The target is the molybdopterin synthase sulfur carrier subunit from Gammaproteobacteria.

Target sequence: MAFAMTINVLFFASLKEELGLESMTLDVHDSFCNRAELLELLQNKLGRERIAPLLMENVAIAVNQTIEKADFTVQTGDEVAFLPPITGG

Starting antibody Fv, with heavy (HC) and light (LC) chains each numbered sequentially: VH: EVQLVQSGAEVKKPGESLKISCKGSGYTFTNSSIGWVRQMPGEGLEWLGIIYPFDDYTKYSPSFQGQVTISVDKSINTAYLHWSSLKASDTAMYFCARNPPFRLGEDDDEDDDAPWGQGTLVTVSS VL: EIQMTQSPSTLSASVGDRVTITCRASQSIIDYLAWYQQKPGKAPKLLIYKADTLQSGVPSRFSASGSGTEFTLTISGLQPDDFATYYCQQYLTLPYAFGQGTKVEIK

Folding the sequences together gives this model.
Amino acid sequence: MAFAMTINVLFFASLKEELGLESMTLDVHDSFCNRAELLELLQNKLGRERIAPLLMENVAIAVNQTIEKADFTVQTGDEVAFLPPITGG
Amino acid sequence: EVQLVQSGAEVKKPGESLKISCKGSGYTFTNSSIGWVRQMPGEGLEWLGIIYPFDDYTKYSPSFQGQVTISVDKSINTAYLHWSSLKASDTAMYFCARNPPFRLGEDDDEDDDAPWGQGTLVTVSS
Amino acid sequence: EIQMTQSPSTLSASVGDRVTITCRASQSIIDYLAWYQQKPGKAPKLLIYKADTLQSGVPSRFSASGSGTEFTLTISGLQPDDFATYYCQQYLTLPYAFGQGTKVEIK
């Protein structure tokens, strides 16, 4: 809270439609980050019902266009995208 | 310290309008929600609704939909509960509160606090 | 809507007793269950969140367990300060809901 990095969060395809939101900025307090941390921050700002599509286990996260499967680092200005499940193409 | 401070007690007549307030401090107002809870005299707690100040997303208990309006003024970190026309049955204590944490806390993070306002007694009588 | 049922509605106990209050949800709420204490004329105070996690500053004689649909709050070694009404709340799915409350009276 006292010091934070500001990232740009993006929601693609069906996620954008279901949330009614294409993008937002989000303050994170640790450059070391993960899916659970991002989802908690989003849940607190938007509500669990709003972010329910993001909670699906097959939703991917990309940092600056690179898919991340575990913990990652961020800095101010990074783009963090939520991508819908890839099913059969 | 995270705090929610509510406006003072109100004595009103049926048909009058009323807006009571809940001011948050000690945290970033748009980072969490404000819920409203009613407690009629001698009764339990009733969940009324919630607002997320970030984009004004608001949900009401079905029992209260259309009877009150929840809103925020982000410029002064304040949430409101508003009646356009009070009824005697609106007599109750009203609390605002933040949600309990959704994950296990990481120590001293003030965003993990779940304070309640001190309550606002609303009395509506002829 | 998820309904929350507490039992008992009232219980009488002596200082030093172990008391247990139960809360049942009409469908699974995973572990999104909170316990509150309320004294007359005061706002509720959060005791437990995420079913079993003690809020900062709450005495260790309070504990809780449960998941899914059944949850318990236990006070080990009841103190005079614990005379109050206790509520559970589900906070998984809107609209949120409270149990009807359990009044703990000292014999």

All structures here are predictions, and the binding outcomes are computed from their interfaces rather than measured.

## Variant 1: HC N31R and Y57T

HC N31, in CDR-H1, hydrogen-bonds to target K45, while HC Y57, in CDR-H2, lies against target R50. With both replaced, predicted binding is far weaker than for the starting design.

The variant has no reliable modelled pose. Arginine may be repelled by K45, and threonine offers R50 much less surface than a ring, but either edit could be responsible. Neither is kept.

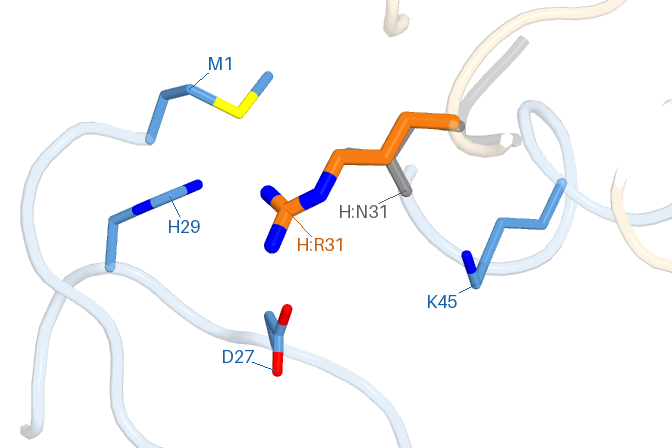
HC N31R, laid onto the earlier pose, near target M1, D27, H29 and K45, with the old side chain gray, the new one orange and target residues blue. The close-ups each come from a single predicted structure, whose polar contacts are dashed; the description keeps to bonds found in a majority of the models.

## Variant 2: HC T30K and LC L94F

HC T30 grazes target K45. LC L94, in CDR-L3, rests against target E49 and hydrogen-bonds to it through the backbone. This pair is predicted to destabilize the complex severely, so the starting design stays.

Again the binder cannot be placed with confidence. Another positive charge near K45 is one plausible cause, and a ring too bulky for the space beside E49 is another.

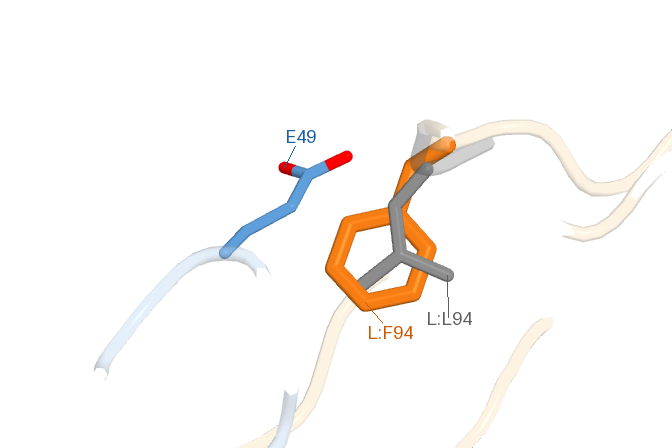
LC L94F beside target E49.

## Variant 3: HC S33G and L104I

HC S33 only brushes target N44, and HC L104, in CDR-H3, has no lasting target contact. Predicted binding is improved, making this the best design so far.

G33 still just brushes N44 and I104 stays clear of the target, so the contacts don't explain the gain. An effect on loop shape is possible.

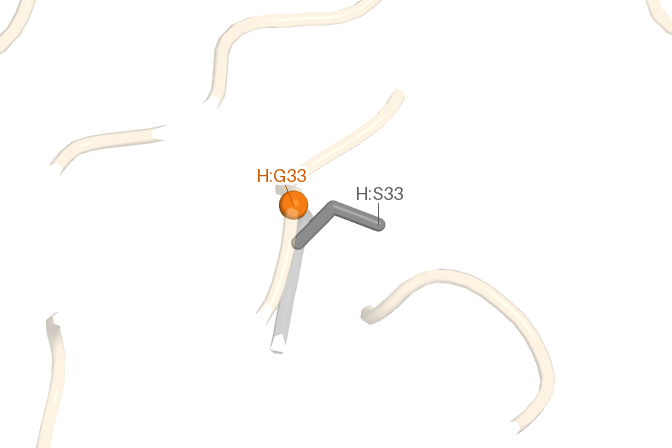
HC S33G, with no target residue close enough to draw.

## Variant 4: HC G33S and R103D

This variant restores serine at HC 33, where glycine grazes target N44, and replaces HC R103, which leans on target E40 and L41. The modelled interaction gets weaker, and both edits are dropped.

S33 grazes N44 as before, but D103 loses hold of the target, although LC Y32 picks up contact with target R48. A short acid probably suits the neighborhood of E40 poorly, though losing the glycine may also matter.

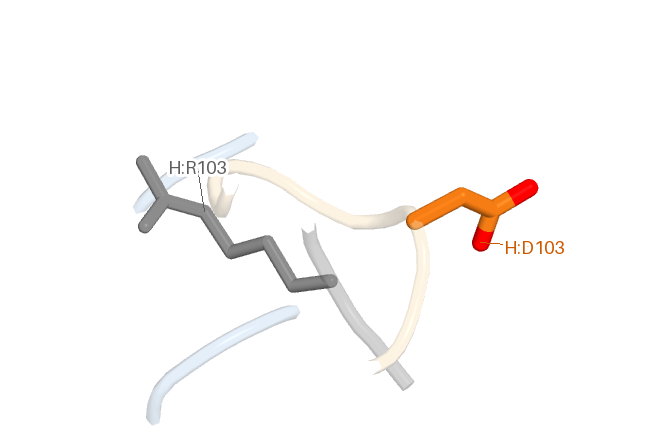
HC R103D, with the old binder laid onto the new pose and no target residue near enough to draw.

## Variant 5: HC Y57W and LC L94I

HC Y57 lies against target R50, and LC L94 meets target E49 through packing and a backbone hydrogen bond. Together, the edits are predicted to boost binding, and both are carried forward.

W57 spans E49 and R50, I94 preserves leucine's contacts, and LC Y32 gains contact with target R48. The broader indole plausibly covers more of these long side chains, but its contribution isn't isolated.

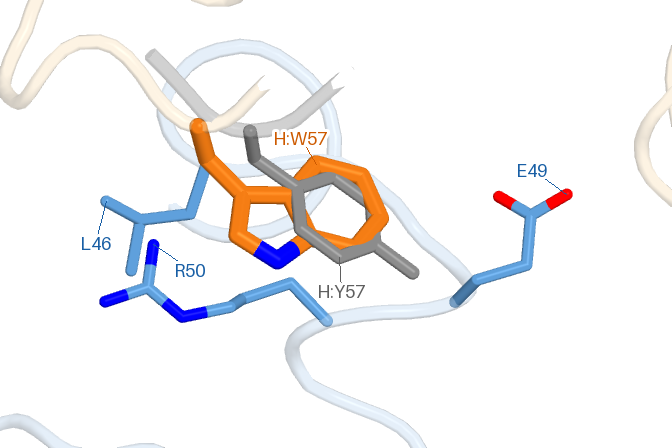
HC Y57W with target L46, E49 and R50.

## Variant 6: HC F54I and LC I94D

HC F54, in CDR-H2, sits against target M24, K45 and L46, while LC I94 holds target E49. Predicted binding drops sharply, and the variant is discarded.

I54 hardly reaches that largely nonpolar patch. D94 keeps the backbone hydrogen bond but puts a negative charge next to E49. Elsewhere, HC R103 leaves target E40, and hydrogen bonds from HC T30 to target K45 and LC Y32 to target R48 disappear. Poorer packing and repulsion may both contribute.

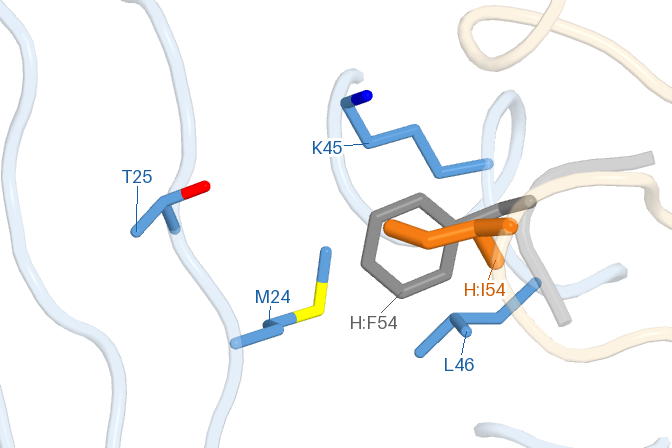
HC F54I with target M24, T25, K45 and L46.

## Variant 7: HC S32V and F102M

HC S32 skims target N44. HC F102, in CDR-H3, contacts target Q43, N44 and R48, with a backbone hydrogen bond to N44. Predicted binding is essentially unchanged, and the edits are not adopted.

V32 skims N44 and K45, while M102 retains only Q43 and R48. The HC T30 bond to K45 and the LC L92 contact with R48 also go. Those losses seem either inexpensive or offset here.

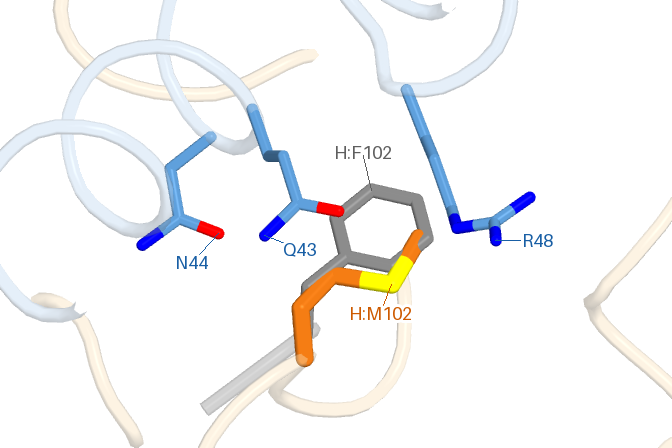
HC F102M with target Q43, N44 and R48.

## Variant 8: HC R103L

HC R103 rests against target E40, without a salt bridge. With leucine there, predicted binding is stronger, and this becomes the best design so far.

The pose shifts. HC L103 and P100 settle against target N44 and HC I104 takes over E40, while HC F102 gives up its packing on Q43 and R48 and its backbone bond to N44. The positive charge is evidently dispensable. Given the earlier aspartate variant, a nonpolar side chain seems to seat this loop better than a charged one.

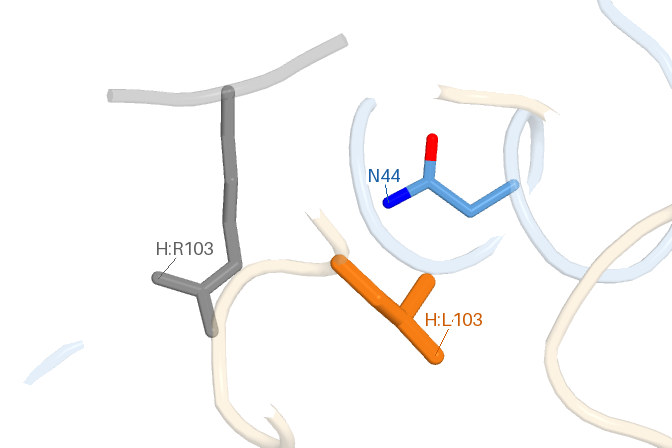
HC R103L near target N44, with the old binder laid onto the new pose.

## Variant 9: HC Y52F

HC Y52, in CDR-H2, covers target N44, L46 and G47. Removing its hydroxyl leaves the modelled interaction about as strong as before, and tyrosine stays.

F52 keeps L46 and G47 but not N44, and LC Y96 loses its hydrogen bond to target E49. The ring probably does most of the work.

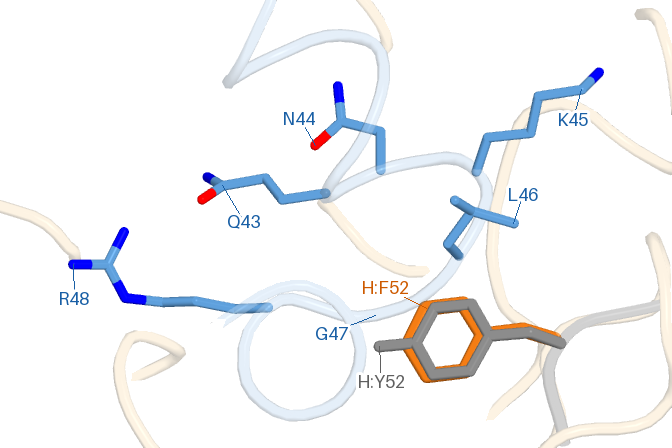
HC Y52F beside target Q43 through R48.

## Variant 10: HC Y27N and N99Q

HC Y27, in CDR-H1, makes no persistent target contact, and HC N99, in CDR-H3, lightly touches target N44. The result is much weaker predicted binding, so neither edit is retained.

Neither new residue engages the target, and the pose moves. HC P100 and L103 leave N44, and HC T30 loses its backbone bond to target K45. New packing by HC L103 on target E40 and LC Y96 on target E49 doesn't compensate. One or both original residues may support the loop conformations.

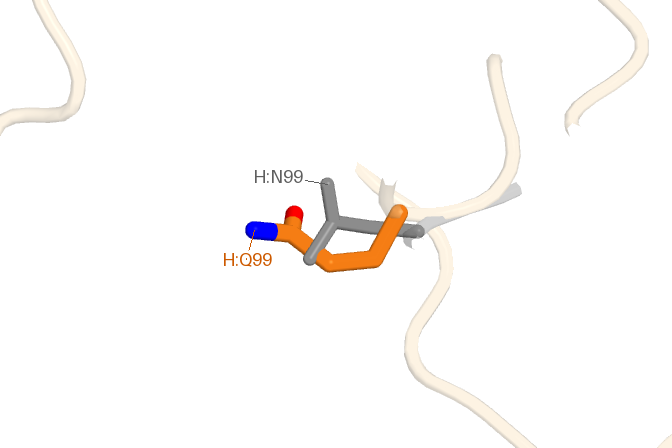
HC N99Q, with no target residue within drawing range.

## Variant 11: LC L92R and Y96N

In CDR-L3, LC L92 lies along target R48 and LC Y96 hydrogen-bonds to target E49. These edits are predicted to diminish binding greatly and are left behind.

R92 still touches R48, but now like charges meet. N96 makes no stable contact, presumably because it is too short. Repulsion and lost reach are both credible causes.

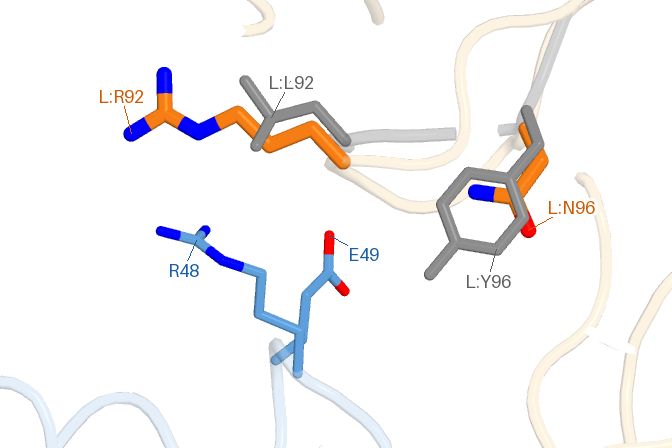
LC L92R and Y96N with target R48 and E49.

## Variant 12: HC Y52M

This edit returns to HC Y52, which lies over target N44, L46 and G47. Predicted binding is heavily reduced, and the best design so far stands.

M52 still reaches L46 and G47, but the pose shifts and HC T30 loses its backbone bond to target K45. Since phenylalanine is tolerated with the same partners, a flat, rigid ring seems to matter more than hydrophobicity alone.

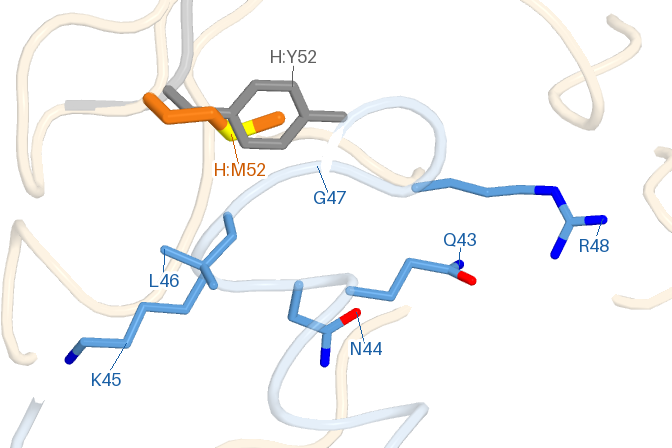
HC Y52M beside target Q43 through R48.

## Variant 13: HC F54W

HC F54 now nestles among target L21, M24, K45 and L46. Tryptophan is predicted to destabilize the complex and is not kept.

W54 retains M24, K45 and L46 but misses L21. With isoleucine also making poor contact, this patch appears to favor the size and shape of a phenyl ring.

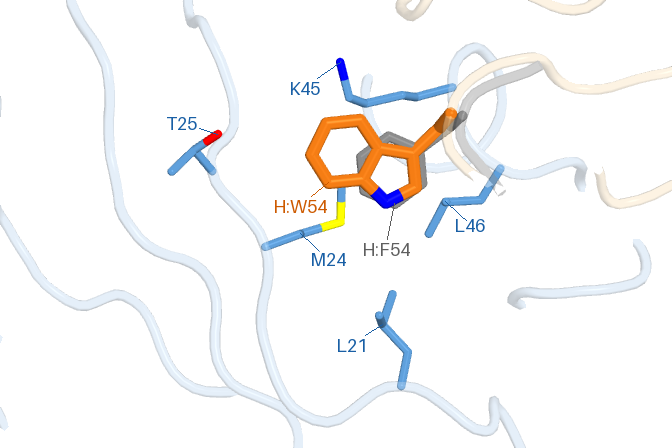
HC F54W with target L21, M24, T25, K45 and L46.

## Variant 14: HC G26S and Y52D

HC G26, in CDR-H1, stays off the target, whereas HC Y52 covers target N44, L46 and G47. The modelled interaction gets far weaker, and both edits are dropped.

No dependable pose emerges. Replacing the ring with a small charged group beside L46 is the likelier cause, given the methionine result, but serine could also disturb CDR-H1.

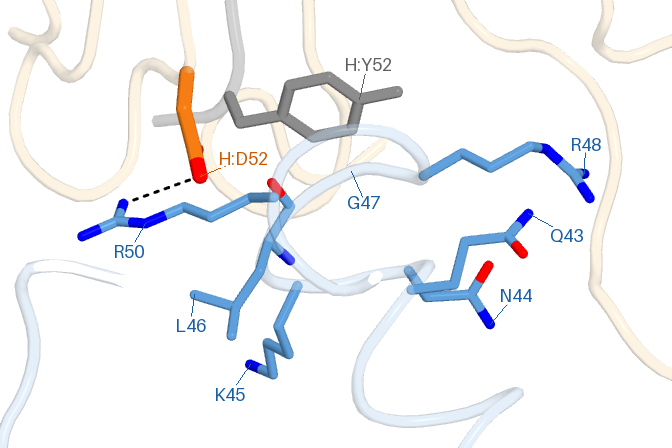
HC Y52D with target Q43 through R48 and R50.

## Variant 15: HC G26A and I104Y

HC G26 has no regular target partner, and HC I104 sits against target E40. Predicted binding is reduced, so the variant is not adopted.

Neither new residue holds the target, and the pose shifts. HC P100 and L103 come off N44. Instead, L103 forms a backbone hydrogen bond to E40, HC F102 meets target Q43, and LC Y96 rests against target E49. Tyrosine may be too large for the earlier CDR-H3 arrangement, though alanine could contribute.

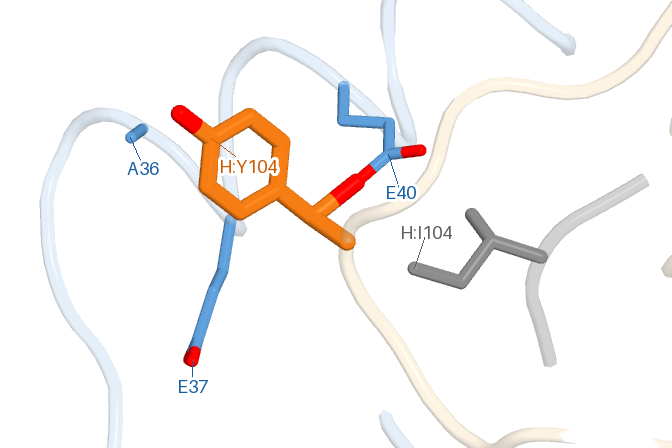
HC I104Y near target A36, E37 and E40, with the old binder laid onto the new pose.

## The resulting design

Variant 8 is the overall best, carrying HC S33G, Y57W, R103L and L104I plus LC L94I. Its interface is confidently modelled, and its predicted binding is far stronger than the starting design's.

Final sequence: VH: EVQLVQSGAEVKKPGESLKISCKGSGYTFTNSGIGWVRQMPGEGLEWLGIIYPFDDWTKYSPSFQGQVTISVDKSINTAYLHWSSLKASDTAMYFCARNPPFLIGEDDDEDDDAPWGQGTLVTVSS VL: EIQMTQSPSTLSASVGDRVTITCRASQSIIDYLAWYQQKPGKAPKLLIYKADTLQSGVPSRFSASGSGTEFTLTISGLQPDDFATYYCQQYLTIPYAFGQGTKVEIK

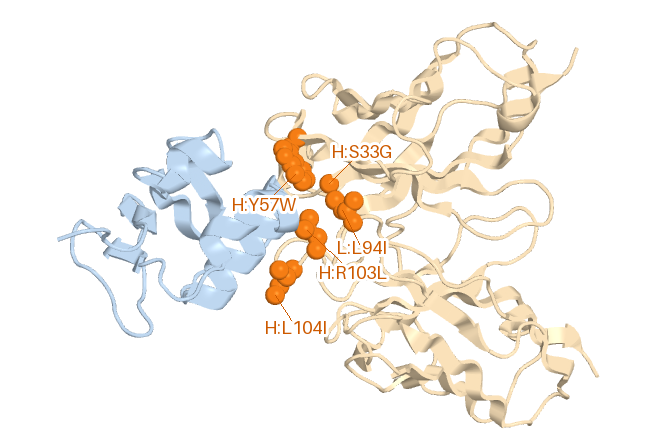
The final complex, with the target pale blue, the binder pale orange and side chains that differ from the start as orange spheres.

## What the predictions favor

The interface centers on target E40 to R50, a mostly helical stretch, plus L21 and M24. The clearest preferences are in CDR-H2: tyrosine or phenylalanine at HC 52 over L46 and G47, and phenylalanine at HC 54 against L21, M24, K45 and L46. HC W57 covers E49 and R50, while HC D55, never varied, forms a salt bridge with R50.

In CDR-H3, the predictions favor leucine at HC 103, which joins HC P100 against target N44, with HC I104 beside E40. HC E106 contacts target M1 and F3 but is untested. Around target K45, neutral HC T30 and N31 supply hydrogen bonds. Target R48 and E49 are met by aliphatic LC L92 and I94 and by hydrogen bonds from LC Y32 and Y96.

Avoid losing the ring at HC 52 or enlarging the one at HC 54. Paired edits also argue, less firmly, against positive charges near target K45 or R48, negative charges near E40 or E49, and changes to possible loop supports such as HC G26, Y27 and N99.